# Side-chain substitutions in a minibinder against a Nostoc PEP-CTERM protein

The target was a PEP-CTERM protein-sorting domain-containing protein from Nostoc, and the sequence used may represent only one domain of it.

Target sequence: MKLTQKLGIASAGLVLGCASVGLPSAAQAATFLFDGTGTPEAVGWQLESSEPPNSTITVTPQFSGRPSDVLSVSTTGTAVNLYSRNINANNYIISLGVKVLRSSFNSFDYGLGLSPFAQQIFFPNGNYSFSEVDRANSLTIGEKSIQWSDLVGDSFAIDTSVFHEYAISYIDGNLNVYVDNSFDDIIAGTATPVLTRTGVTPQNESVVGTVAFGDQSNDSISFDNCCVNSAYQLDFIRFQSLDNVTSVPEPSTNLALAFFAFGGLLINKKLASSRRR

Starting minibinder, 73 residues: MKDKIELIKVRKEKGDRYRFSFINKDTRARKLVVLNEKDSIDFLEVYREYQEDPDSPPDSPALQMLLEIYKSF

Computed backbone of the complex, before any changes:
């Protein structure tokens, strides 16, 4: 039973009041792209899977883990079990509610990851290609930390063996990663990201807004010849498009300056008490 | 497209697979292509022919793969 999903969605779907920063014309509500019932491919995800020799994939829908049913996935060896979906959005928040039992990784290979830009192409006979840059901007969810999949920059230490919601926002070329924050707090700017990248542009112009999650594991990328694998329990995937304000041109220089000055006065008091810029 | 995109490395991997590393010289974007041994031979031959003359390689699965990779940059 998915007790947590039904309450959060209803409260998060409305435009914030007049105290909100920015001017949303019609914010869309957060939605579930997967709610733990059945399989992701039954609700619009495309599955790409591969079981090379000495590799396994086990997928158990509606695994009876307390407190709610989840999708249980396990991979070994160089197995790939990757789900992707076109979300038709340029600015968005995407998240996994997930518990990790096992997730090894190395550079670009991960037992469990969340990709804001799914850039893998599959060919016949188990052949494939991928964008190194777009995969590098994926979140690797390990056993004791999360980090960007190229392993460049800081990692964030976290116990992934309990359920967390890992969210990525992609807004105006900025990737921000949040743990256990509401989408409302992310949009309002009151949530603090744990990982950030700026100036990010996806390299595959023909597949804008395609996301992916799961095991992207082939030892052909790693410097070691040993495999990445996973075991995880997926409770849900949430999504919110922020594109409905794109019919309004970017704020003018004067408007942007006014928001900066006004936000500086309000936020400066908060930032001085909480952190440095 | 052949002028911007260059094959910079071919590396044998376990399982009789080969990894081809392509770079877009203008953007520095990289794509990795992983092929089995038989398809790697055909693919590399097609790549070399295409680089000399884009009209030279016959239509083949390997050519269609190369063109799709180029378009995905």
């Amino acid at each position: 039973m998915k007790l947590t999903q039904k309450l959060g969605i209803a409260s998060a779907g409305l435009v914030l009041g007049c105290a909100s920063v920015g001017l949303p014309s019609a914010a869309q509500a957060a939605t579930f792209l997967f709610d733990g019932t059945g399989t992701p491919e039954a609700v619009g995800w495309q599955l790409e899977s591969s079981e090379p020799p000495n590799s396994t994939i086990t997928v158990t829908p509606q695994f009876s883990g307390r407190p709610s049913d989840v999708l249980s996935v396990s991979t070994t060896g160089t197995a790939v079990n990757l789900y992707s979906r076109n979300i038709n959005a340029n600015n968005y928040i995407i998240s996994l509610g997930v518990k990790v039992l096992r997730s090894s990784f190395n550079s670009f290979d991960y037992g469990l990851g969340l990709s804001p830009f799914a850039q893998q192409i599959f060919f016949p006979n188990g052949n494939y290609s991928f964008s190194e840059v777009d995969r590098a901007n994926s979140l690797t969810i390990g056993e004791k930390s999360i980090q960007w999949s190229d392993l460049v920059g800081d990692s964030f230490a976290i116990d992934t063996s309990v359920f967390h919601e890992y969210a990525i926002s992609y807004i105006d070329g900025n990737l921000n990663v949040y743990v256990d924050n509401s989408f409302d707090d992310i949009i309002a700017g009151t949530a603090t990201p744990v990982l950030t990248r700026t100036g990010v542009t996806p390299q595959n112009e023909s597949v804008v807004g395609t996301v992916a999650f799961g095991d992207q594991s082939n030892d052909s990328i790693s410097f070691d010849n040993c495999c990445v694998n996973s075991a995880y329990q997926l409770d849900f995937i949430r999504f919110q498009s922020l594109d409905n304000v794109t019919s309004v041109p970017e704020p003018s220089t004067n408007l942007a300056l006014a928001f900066f000055a006004f936000g500086g006065l309000l936020i400066n008091k908060k930032l001085a008490s909480s952190r440095r810029r | 497209m052949k002028d911007k995109i260059e094959l910079i490395k071919v590396r044998k991997e376990k399982g009789d697979r080969y990894r081809f590393s392509f770079i877009n010289k203008d953007t520095r974007a990289r794509k990795l292509v992983v092929l089995n041994e038989k398809d790697s031979i055909d693919f590399l031959e097609v790549y070399r022919e295409y680089q000399e003359d884009p009209d030279s390689p016959p239509d083949s699965p390997a050519l269609q793969m190369l063109l799709e990779i180029y378009k995905s940059f």

All structures and binding effects described here were computed rather than measured, and they may be mistaken.

## The site

The site drew on three stretches of the target. The first ran from Phe123 to Glu132 and was largely strand, with a loop at Asn125 and Gly126. It mixed the aromatic rings of Phe123, Tyr128 and Phe130 with the polar side chains of Asn127, Ser129 and Ser131. The second was a loop carrying two amides, Gln203 and Asn204. The third included the helical residues Ser220 and Ile221 and the loop residues Phe223 and Asp224.

Each variant was made from the best design so far and compared with it.

## L32S

Leu32, in the binder's third strand, was replaced by the small, polar serine. The starting design could not be placed reliably on the target, so the leucine had no assignable partners. With L32S in place, the binder appeared in the prediction to underperform the starting design.

The variant's placement was also uncertain. Serine gives up most of leucine's nonpolar surface, but no contacts were available to show whether that mattered.

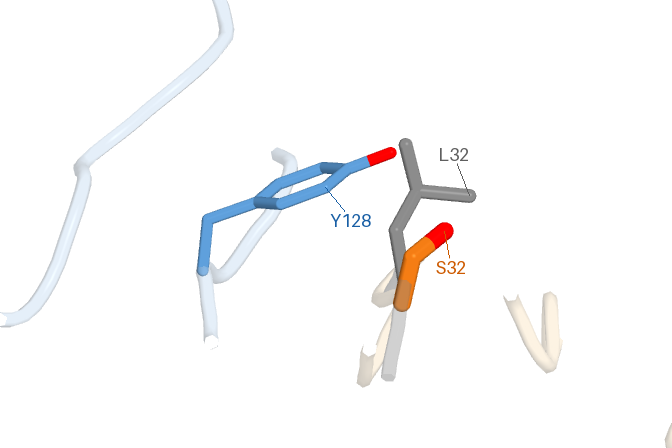
L32S near target Tyr128, with the old binder laid onto the new pose, the old side chain in gray, the new one in orange and the target residue in blue. The close-ups each come from a single predicted structure, whose polar contacts are dashed; the text follows the consensus of the predictions, so the two can differ.

## L32Y

The same leucine, with its partners unknown, was changed to tyrosine, an aromatic residue common in strands. What L32Y produced was weaker predicted binding.

A ring and a hydroxyl did not give the binder a dependable position on the target, and the cause of the loss remained open.

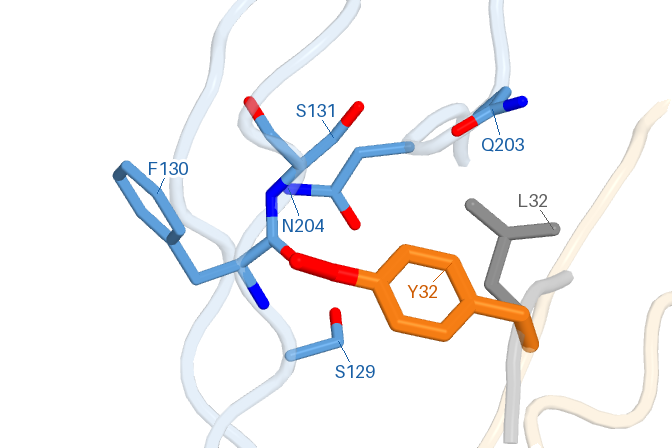
L32Y with target Ser129, Phe130, Ser131, Gln203 and Asn204, the old binder laid onto the new pose.

## L32R

Arginine put a long, positively charged side chain in place of binder Leu32. Following L32R, computed binding to the target was reduced.

Arginine can form salt bridges, but the modelled complex was too uncertain to support any particular pairing. The starting design remained the best so far.

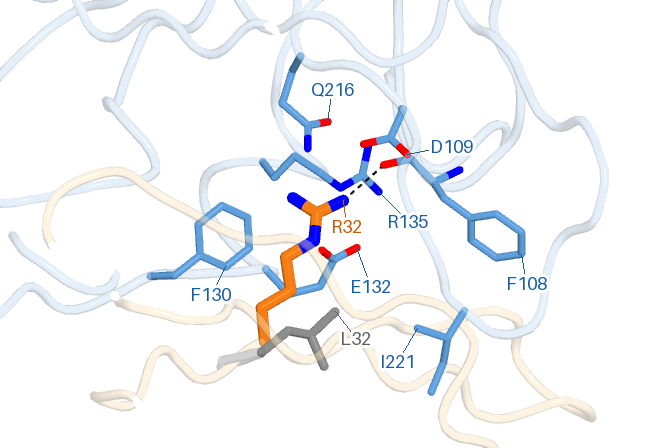
L32R with target Phe108, Asp109, Phe130, Glu132, Arg135, Gln216 and Ile221.

## V34S

Val34, two positions along the same binder strand and likewise without established contacts, became serine. V34S weakened predicted binding to the target.

Again there was no trustworthy interface to inspect. Valine branches at its beta carbon and favors an extended backbone, so serine may have supported the strand less well. The valine was kept.

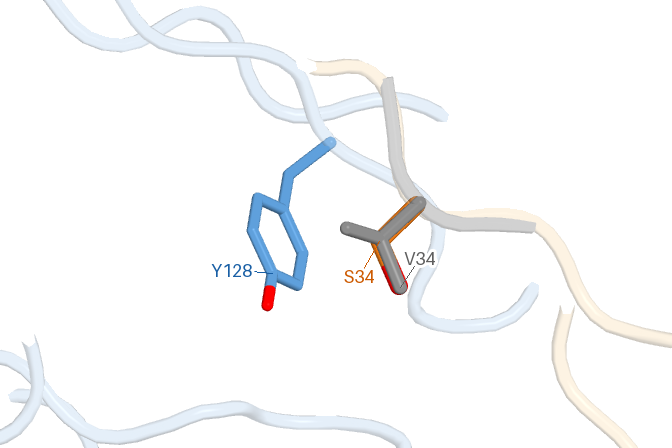
V34S near target Tyr128, with the old binder superimposed on the new pose.

## M65Q

Met65, in the binder's second helix, had no assignable target partner either. It was exchanged for glutamine, which is similar in length but polar. Judging by the prediction, M65Q probably left the binder holding the target less tightly.

The binding mode stayed unresolved, so contacts could not explain the result, and the substitution was dropped.

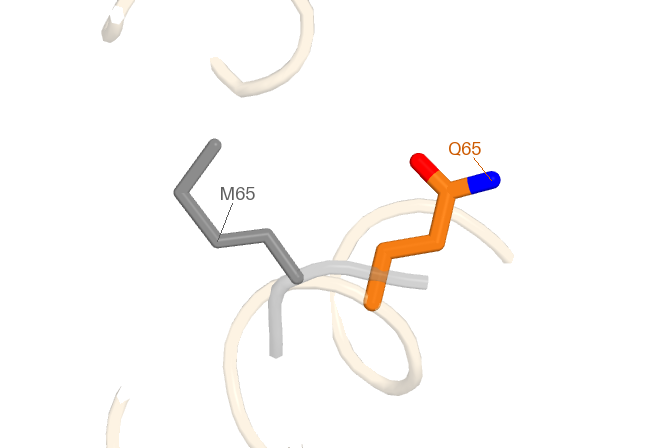
M65Q with the old binder laid onto the new pose and no target residue close enough to be drawn.

## L32W

Binder Leu32, still without defined partners, was changed to tryptophan, the largest side chain. Here L32W lowered modelled binding.

This variant also lacked a reliable placement. Small, aromatic and charged replacements had now all fared worse than leucine, which suggested a preference for a medium-sized aliphatic side chain. Whether that preference arose in the binder's fold or at the interface was unclear.

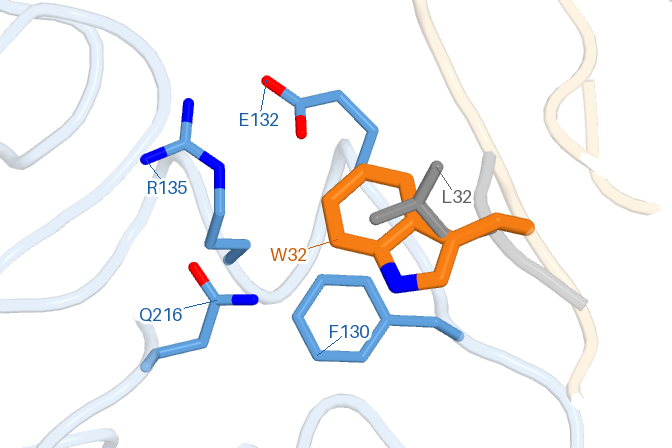
L32W with target Phe130, Glu132, Arg135 and Gln216, the old binder superimposed on the new pose.

## R17F

Arg17, in the binder's second strand, had no established contacts and was replaced by phenylalanine. With R17F in place, the binder was predicted to outbind the starting design by a wide margin.

The binder now took up a well-defined position, in which Phe17 grazed target Gly126, Asn127 and Asp219. Such faint contacts did not account for so large a gain. One possibility was that trading a flexible, charged side chain for a rigid, nonpolar ring made this face of the binder easier to bury. R17F was carried forward.

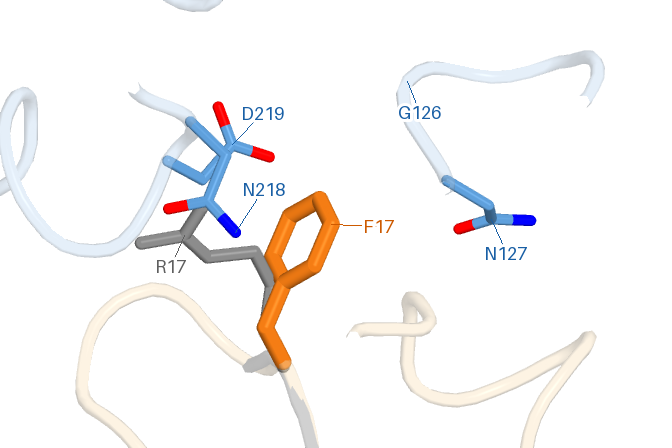
R17F with target Gly126, Asn127, Asn218 and Asp219, the old binder laid onto the new pose.

## K14D

Lys14, in the binder's first strand, lay in light contact with target Asp219, Ser220 and Phe223. Aspartate shortened the side chain and reversed its charge. What K14D produced was far weaker predicted binding than that of the R17F design.

The binder shifted on the target, and Asp14 kept only a glancing contact with Ser220. A carboxylate near target Asp219 may have been repelled, and the short side chain lacked the methylene groups that lysine can lay against a ring such as Phe223. Lys14 was retained.

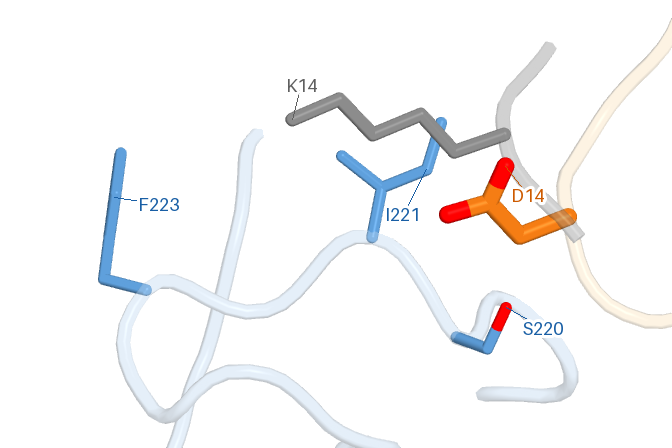
K14D with target Ser220, Ile221 and Phe223.

## K31T

Lys31, in the binder's third strand, brushed target Ser129, Phe130, Ser131 and Gln203. It was changed to threonine. Following K31T, computed binding to the target was enhanced.

Thr31 formed a hydrogen bond to target Gln203, and the binder's C-terminal end engaged the same loop. The backbones of binder Lys71 and Ser72 hydrogen-bonded to Asn204 and Gln203 respectively, while binder Phe73 rested against Gln203. In exchange, binder Ile69 lost its contact with target Phe123.

A short, strand-favoring side chain plausibly let the target loop and the binder's end approach each other. The design carrying R17F and K31T became the best so far.

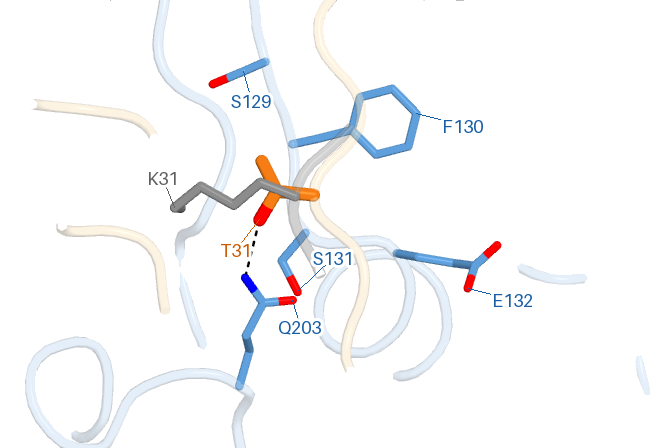
K31T with target Ser129, Phe130, Ser131, Glu132 and Gln203.

## K25L

Lys25 sat in a binder loop and made no consistent contact with the target. It was replaced by leucine. K25L left predicted binding essentially unchanged.

Leu25 found no lasting partner either, presumably because the position lay outside the interface, where added nonpolar surface had nothing on the target to cover. The substitution was not kept.

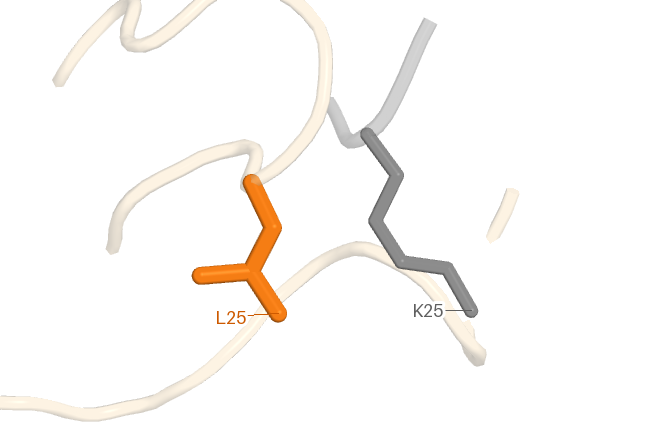
K25L, with no target residue near enough to be drawn.

## N36L

Asn36, in the binder's third strand, made a backbone hydrogen bond to target Asn127. Leucine offered a similar size without the polar amide. In the prediction, N36L probably left the binder gripping the target far less tightly.

The variant could no longer be placed with confidence. Because leucine has the same backbone groups, the original hydrogen bond did not by itself explain the loss. Asparagine may have favored the local conformation that presented those groups, or suited the polar surroundings better. Asn36 stayed.

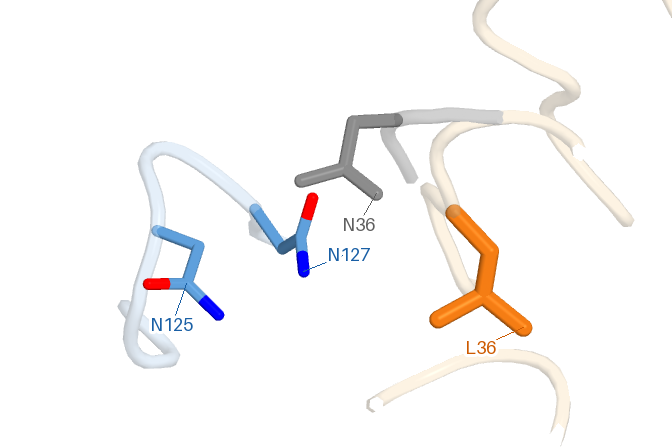
N36L with target Asn125 and Asn127, the variant laid onto the earlier design's pose.

## M65F

In the best design so far, Met65 of the binder's second helix lay against target Phe123. It was changed to phenylalanine. Here M65F sharply lowered modelled binding.

Phe65 contacted both Phe123 and Tyr128 of the target, but there were losses elsewhere. Binder Asp39 gave up its hydrogen bond to target Asn125, and binder Glu68 no longer leaned on Phe123. The rigid ring may have gained its extra partner by displacing neighboring parts of the interface.

Together with M65Q, although that was tried in a different background, this suggested that the position needed a side chain both nonpolar and flexible. Methionine was retained.

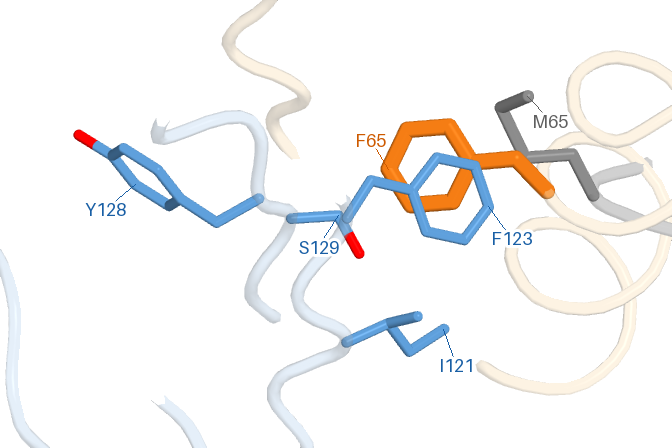
M65F with target Ile121, Phe123, Tyr128 and Ser129.

## E13L

Glu13, in the binder's first strand, made only marginal contact with target Ser220. It was replaced by leucine. With E13L in place, the binder appeared in the model to outbind the best design so far.

Leu13 settled against target Phe223. An aliphatic side chain suits an aromatic face, and removing a negative charge may also have helped near target Asp219 and Asp224. The contrast with K25L was instructive: both replaced a charged residue with leucine, but only here did the leucine have a target ring to cover. E13L was carried forward with R17F and K31T.

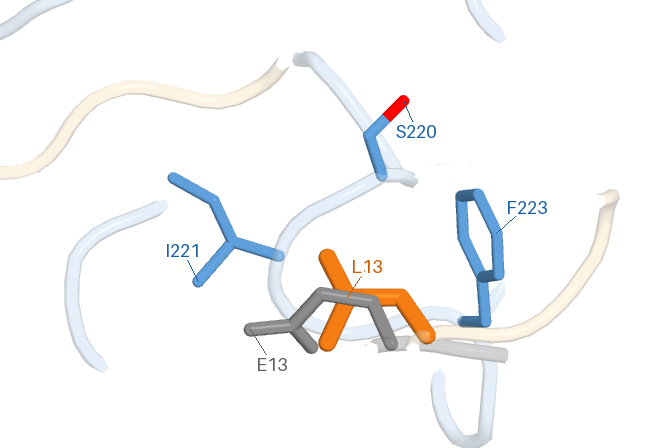
E13L with target Ser220, Ile221 and Phe223.

## P61E

Pro61, in the binder's second helix, had no persistent target contact and was changed to glutamate. What P61E produced was practically unaltered predicted binding.

Glu61 just reached target Pro124. The position seemed to lie at the rim of the interface, where a charged side chain could stay in water at little cost or benefit. The substitution was not adopted.

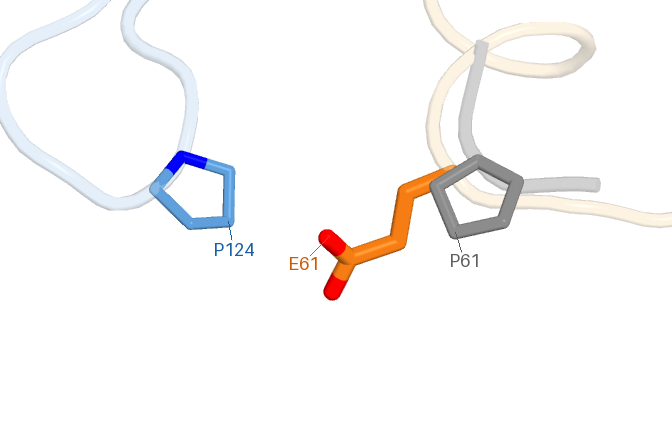
P61E near target Pro124.

## T31N

Binder Thr31, which hydrogen-bonded to target Gln203 from the third strand, was changed to asparagine, another small polar residue. Following T31N, computed binding to the target was reduced.

Asn31 still hydrogen-bonded to Gln203. However, binder Lys71, Ser72 and Phe73 lost their contacts with target Gln203 and Asn204. Binder Leu32 gained a contact with target Glu132, and binder Ile69 returned to target Phe123, apparently without making up the difference.

The hydrogen bond alone was therefore unlikely to explain threonine's advantage. Of lysine, threonine and asparagine, only threonine came with the C-terminal contacts, perhaps because of its compact, branched shape. Thr31 was kept.

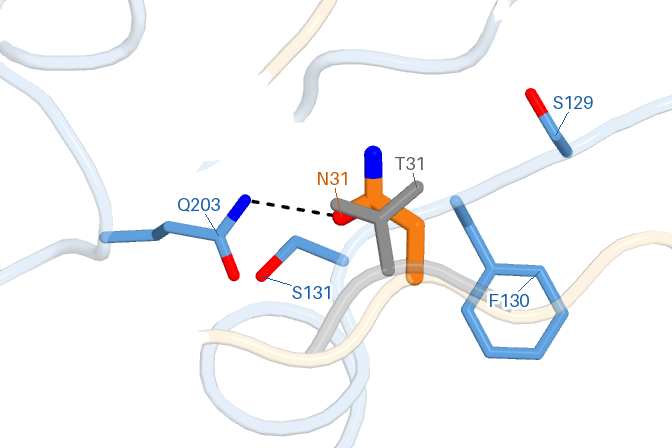
T31N with target Ser129, Phe130, Ser131 and Gln203.

## The resulting design

The best design overall carried E13L, R17F and K31T. It was predicted to bind far better than the starting design, and its interface was modelled with confidence.

Its sequence: MKDKIELIKVRKLKGDFYRFSFINKDTRARTLVVLNEKDSIDFLEVYREYQEDPDSPPDSPALQMLLEIYKSF

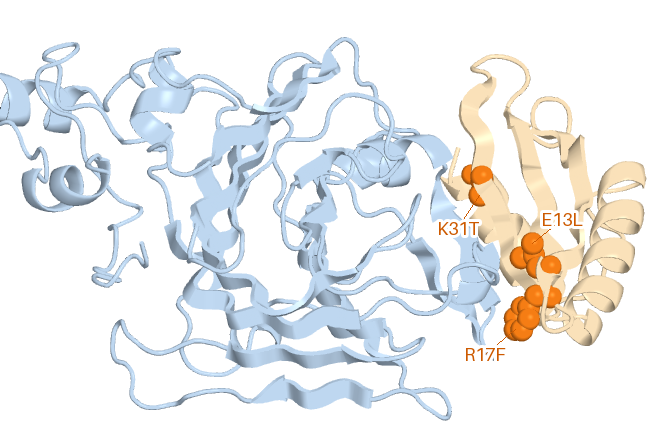
The whole complex, with the target in pale blue, the binder in pale orange and the side chains introduced by E13L, R17F and K31T as orange spheres.

## What this target wants from a binder

The predictions favored an interface built around strand pairing. In the binder's third strand, Arg30, Leu32 and Val34 made backbone-to-backbone hydrogen bonds with target Glu132, Phe130 and Tyr128 respectively, and each also lay against its partner. Binder Val33 and Leu35 contacted target Ser129 and Asn127. Leucine at 32 and valine at 34 outperformed every replacement tried, although those comparisons came before the binder had a reliable placement.

Polar contacts were favored toward both ends of this strand. At one end, the backbone of binder Asn36 hydrogen-bonded to target Asn127, and binder Asp39 to Asn125 and Asn127. At the other, target Gln203 was best served by threonine at 31, with binder Ala29 and residues 71 to 73 gathered around the same loop.

Two further target rings called for nonpolar cover. Phe223 was met by binder Leu13, Lys14 and Phe17, where the models preferred hydrophobic side chains at 13 and 17 and the long, positive lysine at 14. Phe123 was met by binder Glu68 and Met65, with flexible methionine preferred over both glutamine and phenylalanine.

The predictions argued against acidic residues at 13 or 14, arginine at 17, lysine or asparagine at 31, leucine at 36 and a rigid ring at 65. The substitutions at 25 and 61 made little difference. Overall, they favored side chains that suited their immediate partner while preserving the strand pairing and the hydrogen bonds at its ends.